# A nanobody against the strands of an actinomycete cupin

A lone arginine supplies the only positive charge at the site considered here, a patch of strands and short loops on a cupin from Actinomycetes. All structures and outcomes were computed, and none was tested by experiment.

Target sequence: MSTGSHGDVQLENEHFRVTQWTIEPGGVIPMHRHDFEYVVIPLVTDIMHVRNADGTEIEAALQTGVSYTRPAGSEHEVSNPHSSANIVFVEVEKLA

Starting nanobody (VHH) sequence: EVQLVESGGGLVQAGGSLRLSCVASGITVSLSFLAWYRQPPGNERDWVATILRDITVYADSVKGRFTVSRDNAKNTLYLQMNSLEPEDTATYYCWDFNNDIWGQGTLVTVSS

This is the structural model for those sequences.
């Protein structure tokens, strides 16, 4: 079964890895852990559901071009349970 | 080190109002992705509201009754709660989504 999501690495160097993520309606990026601190840059305005490894949940209000950070060690599942449109965002990981 | 300290909780009659404060250090509230949560007695934490920059999003159960605001000079996030109902009884937490840091919480009890 497809997760309904995919990531596309746009660039990587010794300092940064940049990935564009797409989550289709009903899709999920399954539970995963981030080894690096990162910036999220939404490309759409929508509500994304986040479920952390400890079970806490948040509805994250993404706004096109309004960036935010997440810490190294974040472990979560993110999904698109509410929208009829794709959720699209870019992650910029700080590798060094 | 990021720290969040909630205050302003207490006992209030149904229909009443209360304003909660979350004083932050180690972050700039106006630039931070912050949230209010509440944990009713014996239950899990429920999301109440989220704020980033100029956008605030509220849970359906509190829309029209609760308002989030900030005082940048005091580096403080507020939750104004109006038309309180007994089901609003909970420990209220502020949360820094950017850093995964929680405050210790402030108890709100709404009596009928």
């Amino acid at each position: 079964m497809s997760t309904g999501s995919h990531g596309d690495v746009q660039l990587e160097n010794e300092h940064f890895r940049v990935t564009q993520w797409t989550i289709e309606p009903g899709g999920v990026i399954p539970m995963h852990r981030h080894d690096f601190e990162y910036v999220v840059i939404p490309l759409v305005t929508d509500i994304m559901h986040v479920r952390n490894a400890d079970g806490t949940e948040i509805e994250a209000a993404l706004q096109t071009g309004v960036s935010y950070t997440r810490p190294a060690g974040s472990e979560h599942e993110v999904s698109n349970p509410h929208s009829s449109a794709n959720i699209v965002f870019v992650e910029v990981e700080k590798l060094a | 080190e990021v720290q969040l300290v909630e205050s302003g909780g207490g006992l209030v009659q149904a229909g009443g109002s209360l304003r909660l404060s979350c004083v932050a250090s180690g972050i700039t509230v106006s630039l931070s992705f912050l949230a209010w949560y509440r944990q009713p007695p014996g239950n899990e934490r429920d999301w109440v509201a989220t704020i980033l920059r100029d956008i605030t999003v509220y849970a359906d159960s509190v829309k029209g009754r609760f308002t989030v605001s900030r005082d940048n000079a005091k580096n403080t996030l507020y939750l104004q709660m109006n038309s309180l109902e007994p089901e609003d009884t909970a420990t209220y937490y502020c949360w820094d989504f950017n850093n995964d840091i929680w405050g210790q919480g402030t108890l709100v009890t709404v009596s009928s």

Residues are numbered sequentially along each chain, rather than by an antibody scheme. Each variant carried one edit to the template, the best design up to that point. Edited residues always belong to the binder.

## CDR3 and CDR2 between target Val66 and Ser74

The first variant had serine in place of Asn98, a CDR3 residue hydrogen-bonded to the backbone of target Thr69. The predicted strength of binding shrank. No reliable pose emerged, perhaps because serine was too short to make the same bond.

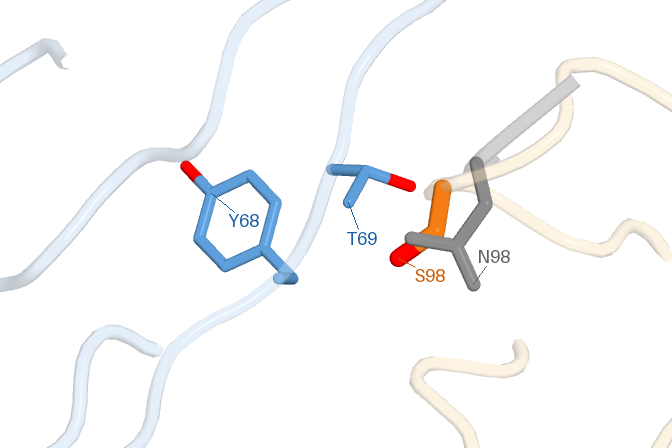
Serine in place of Asn98 near target Tyr68 and Thr69, with the old side chain gray, the new one orange and target residues blue. The close-ups each come from a single predicted structure, whose polar contacts are dashed; the text goes by what most predictions agree on, which may be fewer bonds.

Glutamate was tried in place of Asp100, which only grazed target Pro71 from CDR3. This form was predicted to grip the target far more tightly, and became the template. Glu100 formed a salt bridge with target Arg70 and packed against Pro71 and Ser74. The extra methylene probably brought the same negative charge within reach of the arginine.

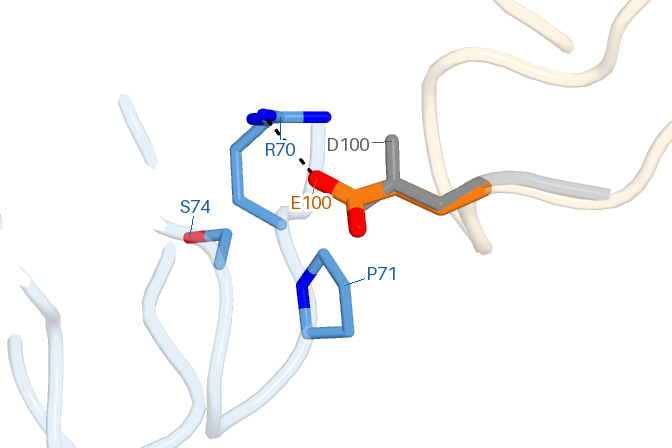
Glutamate in place of Asp100, with target Arg70, Pro71 and Ser74.

In CDR2, histidine was put in place of Arg53, which lay against target Val66. The computed outcome for engagement was a loss. His53 still touched Val66, but binder Leu52 lost that contact and binder Val57 left target Ala61. A short, mostly neutral ring may have seated the loop less well.

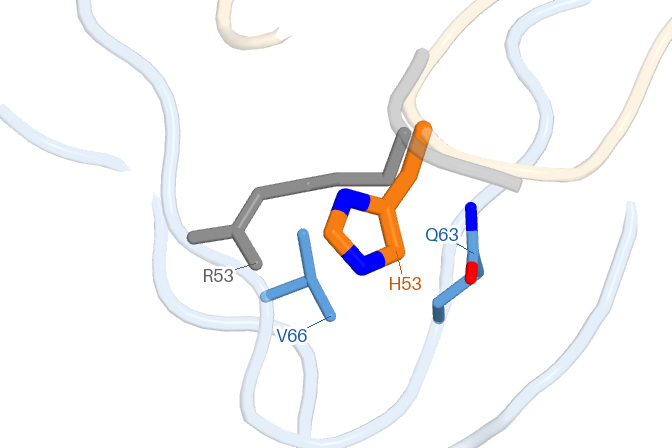
Histidine in place of Arg53, with target Gln63 and Val66.

Lysine in place of Arg53 altered the same contact with target Val66. With it installed, the nanobody was modelled as a roughly equivalent binder, and the template kept arginine. Lys53 also packed on Val66, suggesting that either long, positive side chain could serve.

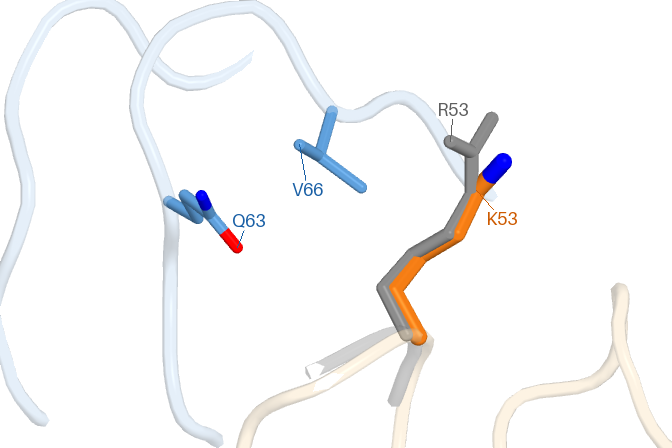
Lysine in place of Arg53, with target Gln63 and Val66.

Alanine was introduced in place of Phe97, whose ring in CDR3 rested on target Ile58, Tyr68 and Arg70 while its backbone hydrogen-bonded to Arg70. The predicted strength of binding persisted at about the same level, and Phe97 was retained. The backbone bond survived, and binder Phe33 gained contact with Ile58, possibly compensating for the missing ring.

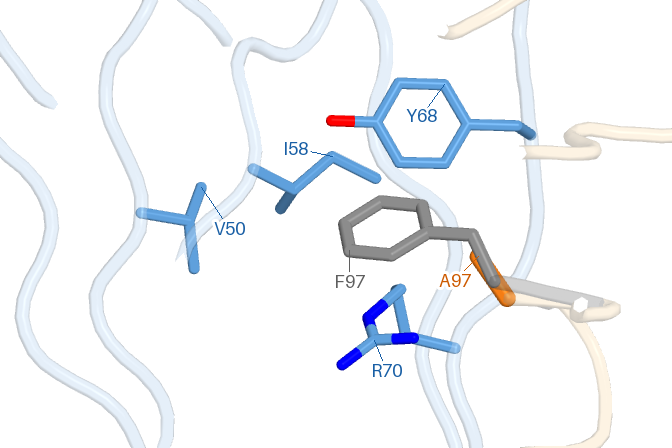
Alanine in place of Phe97, with target Val50, Ile58, Tyr68 and Arg70.

Tryptophan in place of Asn98 exchanged the amide bonded to target Thr69 for an indole. This form was expected to grip much less tightly. It could not be placed with confidence, and the large ring probably could not reproduce the amide's bond.

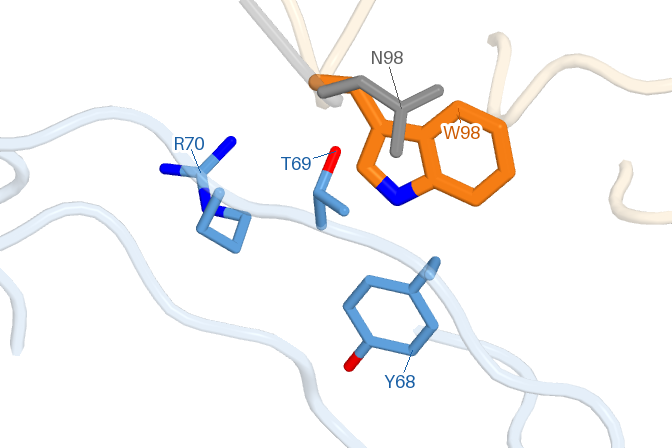
Tryptophan in place of Asn98, with target Tyr68, Thr69 and Arg70.

Aspartate in place of Asn98 put a carboxylate at the same backbone contact with target Thr69. The modelled result was a loss of engagement. Asp98 kept the hydrogen bond, and binder Glu100 added packing on target Arg70, so the contacts did not explain the decline. The cost of partly burying a charge was one possibility.

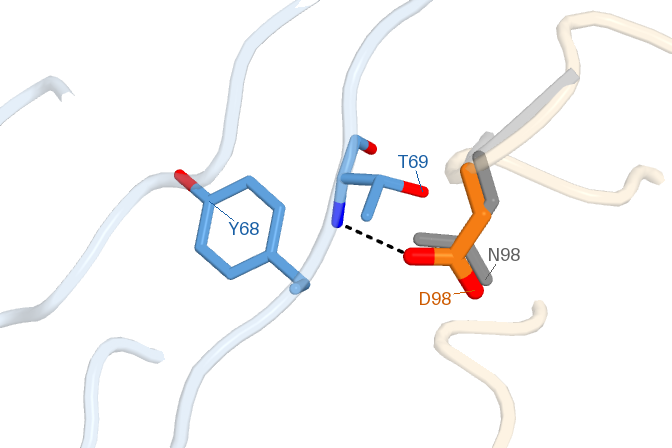
Aspartate in place of Asn98, with target Tyr68 and Thr69.

Leucine was tested in place of Glu100, which paired with target Arg70 and touched Pro71 and Ser74. It gave a far inferior predicted binder, with no dependable pose. Leucine offers similar bulk without the charge, which pointed to the salt bridge as glutamate's main contribution.

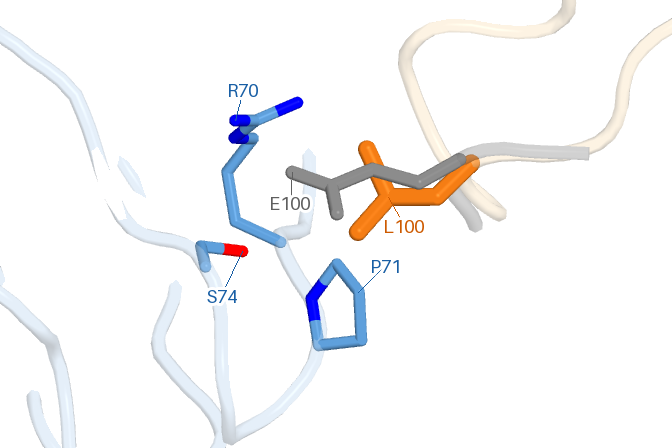
Leucine in place of Glu100, with target Arg70, Pro71 and Ser74.

## CDR2 and CDR3 from target Ile47 to Arg70

Valine in place of Thr50 removed a CDR2 hydroxyl at a position hydrogen-bonded to the backbone of target Glu59. The computed strength of binding fell. Val50 and binder Tyr37 packed on target Ile58, while binder Ile55 and Val57 lost target Ala61. As valine and threonine are nearly the same shape, the new packing apparently did not repay the lost polar contact.

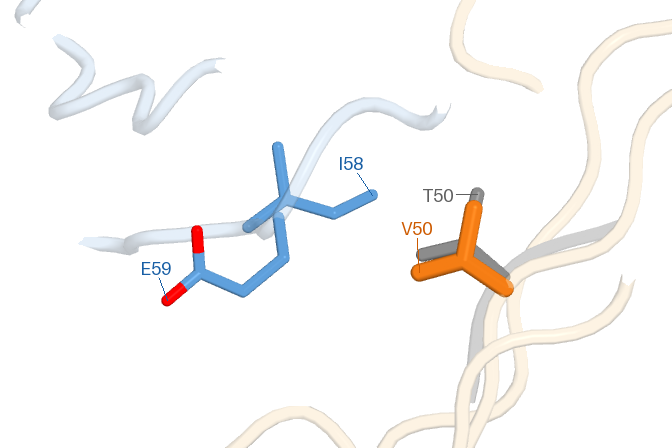
Valine in place of Thr50, with target Ile58 and Glu59.

Another variant had isoleucine in place of Phe97, the ring lying across target Ile58, Tyr68 and Arg70. Its predicted grip was far looser, and its pose was uncertain. Since alanine had been tolerated, loss of the ring was an insufficient explanation. Branching close to the backbone may have disturbed the main-chain bond to Arg70.

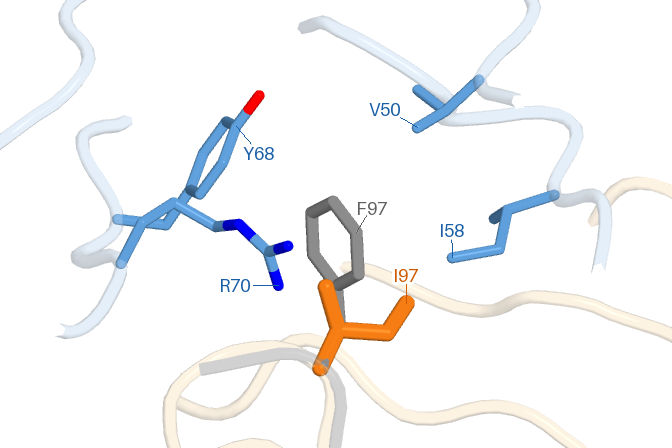
Isoleucine in place of Phe97, with target Val50, Ile58, Tyr68 and Arg70.

Alanine in place of Asn98 left a methyl group where the amide had met target Thr69. The outcome was a large predicted loss of engagement. No convincing complex was obtained, consistent with a need for side-chain hydrogen bonding here.

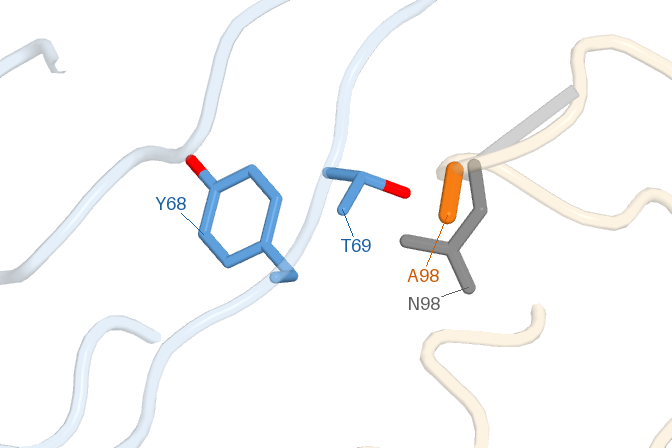
Alanine in place of Asn98, with target Tyr68 and Thr69.

Methionine was put in place of Ile55, which touched target Ala61 and Gln63 from CDR2. With this edit the nanobody was modelled as a superior binder, and it became the template. Met55 kept those contacts and reached target Ile47, while binder Phe33 gained Ala61. The longer, flexible chain probably fitted this largely nonpolar patch better.

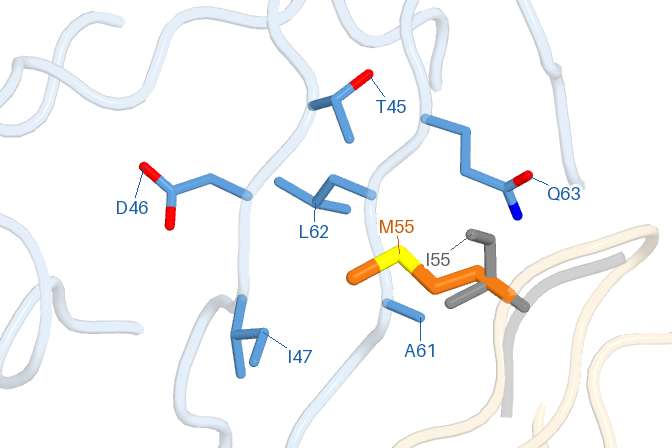
Methionine in place of Ile55, with target Thr45, Asp46, Ile47, Ala61, Leu62 and Gln63.

Tyrosine was next tried in place of Asn98, the partner of the target Thr69 backbone. The expected strength of binding dropped sharply, and no trustworthy pose was found. Tyrosine can form hydrogen bonds, but its hydroxyl probably lay too far out to stand in for the amide.

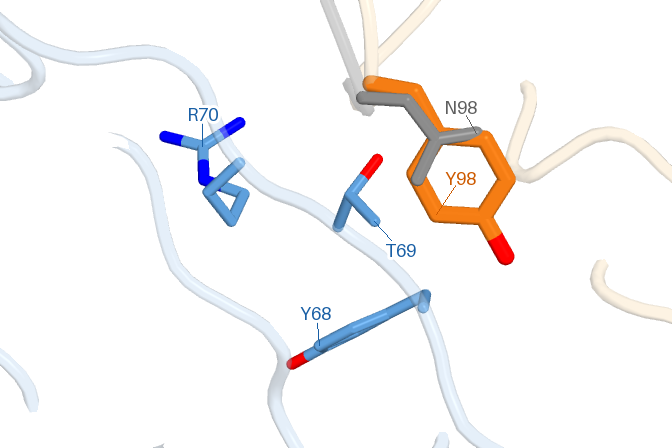
Tyrosine in place of Asn98, with target Tyr68, Thr69 and Arg70.

Glutamine in place of Met55 changed the side chain resting on target Ile47, Ala61 and Gln63. This form was predicted to hold the target much less tightly. Gln55 retained only Gln63, binder Phe33 lost target Ala61, and binder Val57 lost target Ile47. With length nearly unchanged, the patch appeared to need nonpolar character as well as reach.

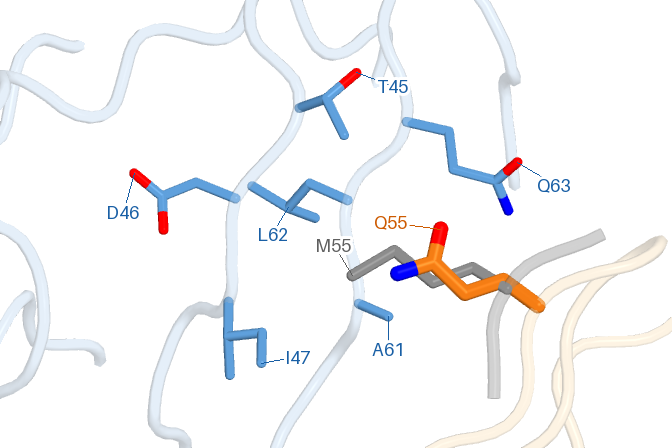
Glutamine in place of Met55, with target Thr45, Asp46, Ile47, Ala61, Leu62 and Gln63.

## The CDRs around target Ala61 and Tyr68

In CDR1, tyrosine was introduced in place of Phe33, which packed on target Ala60, Ala61 and Tyr68. The computed outcome was an improvement, and the variant became the template. Tyr33 stayed on Tyr68 and hydrogen-bonded to the backbone of Ala61, so the added hydroxyl plausibly anchored the ring. The binder's framework contacts also shifted: Tyr37 moved its backbone bond from target Glu57 to Glu59 and gained Ile58, while Trp47 traded target Ile58 for Ile47.

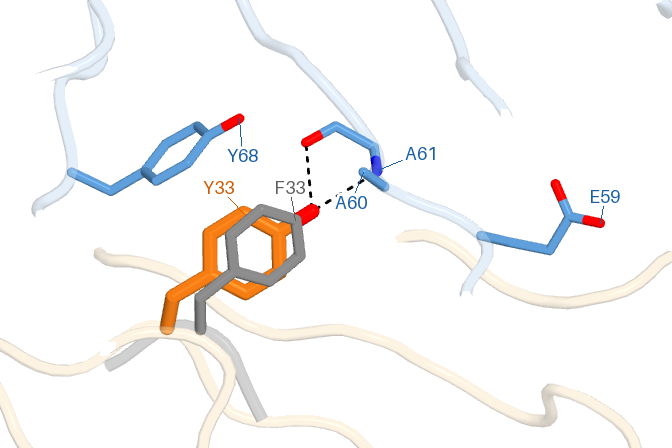
Tyrosine in place of Phe33, with target Glu59, Ala60, Ala61 and Tyr68.

Glutamate in place of Arg53 reversed the charge beside target Val66. With it installed, the nanobody was predicted to be a far inferior binder. Glu53 still touched Val66, but binder Tyr37 and Trp47 returned to their earlier contacts. The target's net negative charge may have disfavored an acid, although no local contact showed this.

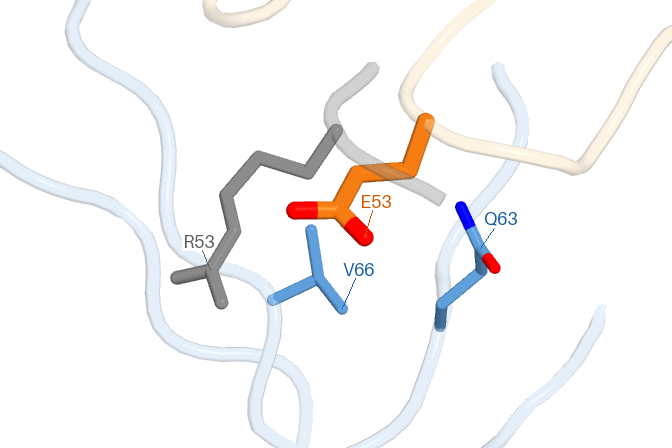
Glutamate in place of Arg53, with target Gln63 and Val66.

Aspartate was tested in place of Phe97, whose ring now covered target Ala60 as well as Ile58, Tyr68 and Arg70. The modelled strength of binding shrank greatly. Asp97 kept the backbone bond and formed a salt bridge with Arg70, but the ring's packing disappeared and the framework contacts again reverted. Unlike alanine, aspartate placed a charge against a nonpolar surface, which probably cost more than the bridge returned.

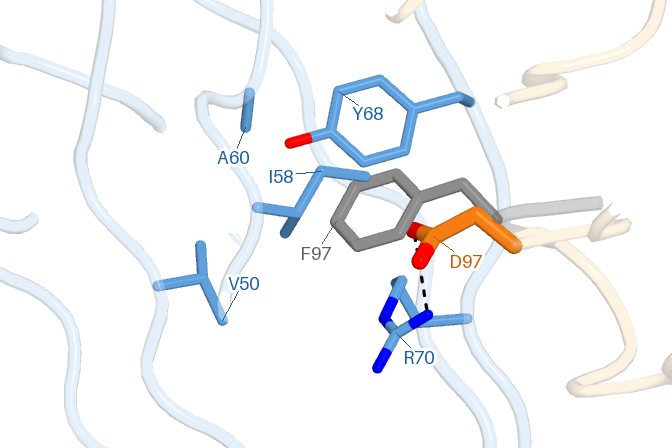
Aspartate in place of Phe97, with target Val50, Ile58, Ala60, Tyr68 and Arg70.

Isoleucine was put in place of Tyr33, which bonded to the backbone of target Ala61 and lay on Tyr68. This form had a much weaker predicted grip. Ile33 kept only the Tyr68 contact, and the framework slipped back as binder Thr50 bonded to the backbone of target Glu59. Losing both ring and hydroxyl likely removed the anchor at Ala61.

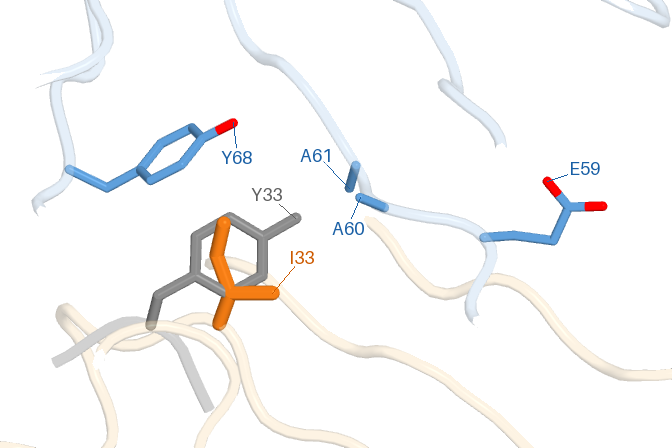
Isoleucine in place of Tyr33, with target Glu59, Ala60, Ala61 and Tyr68.

Isoleucine in place of Met55 restored the starting residue at a position now touching target Ala61, Leu62 and Gln63. The computed outcome was a large loss of engagement. Ile55 reached only Gln63, binder Val57 lost target Ala61, and binder Trp102 lost target Thr56. Methionine's reach seemed to matter even more with Tyr33 present.

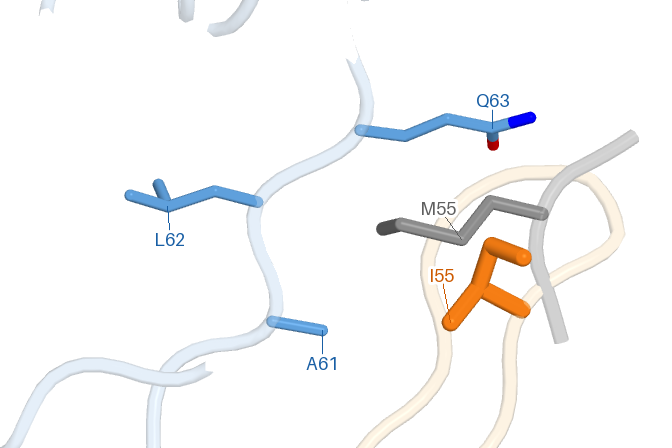
Isoleucine in place of Met55, with target Ala61, Leu62 and Gln63.

## The assembled interface

The best design carried tyrosine in place of Phe33, methionine in place of Ile55 and glutamate in place of Asp100. It was predicted to bind far better than the starting nanobody, with a confidently modelled interface.

Final sequence: EVQLVESGGGLVQAGGSLRLSCVASGITVSLSYLAWYRQPPGNERDWVATILRDMTVYADSVKGRFTVSRDNAKNTLYLQMNSLEPEDTATYYCWDFNNEIWGQGTLVTVSS

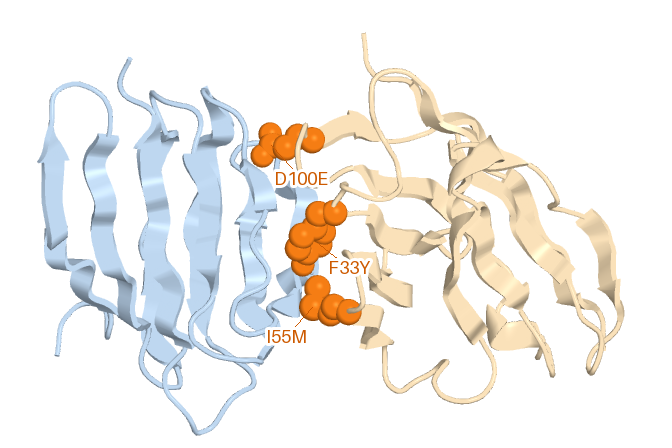
The whole final complex, with the target pale blue, the binder pale orange and the side chains that differ from the start as orange spheres.

The predictions favored a binder that combined bonds to the target's backbone with nonpolar packing and a well-placed acid. In CDR3, that meant glutamate at binder position 100 to reach target Arg70, and asparagine at 98 to bond to target Thr69. Position 97 contributed a backbone bond to Arg70 and accepted phenylalanine or alanine. Around target Ala61, the preferred binder residues were tyrosine at 33, for its ring and hydroxyl, and a long, flexible, nonpolar methionine at 55. Binder position 53 suited arginine or lysine, and 50 suited threonine. Binder Tyr37, Trp47, Leu52, Val57, Trp95 and Trp102 completed the interface but were never varied.

The models argued against acids at binder positions 53, 97 and 98, and against isoleucine at 33, 55 and 97. They also disfavored valine at 50, histidine at 53, glutamine at 55, a shorter or uncharged residue at 100, and every tested replacement of Asn98.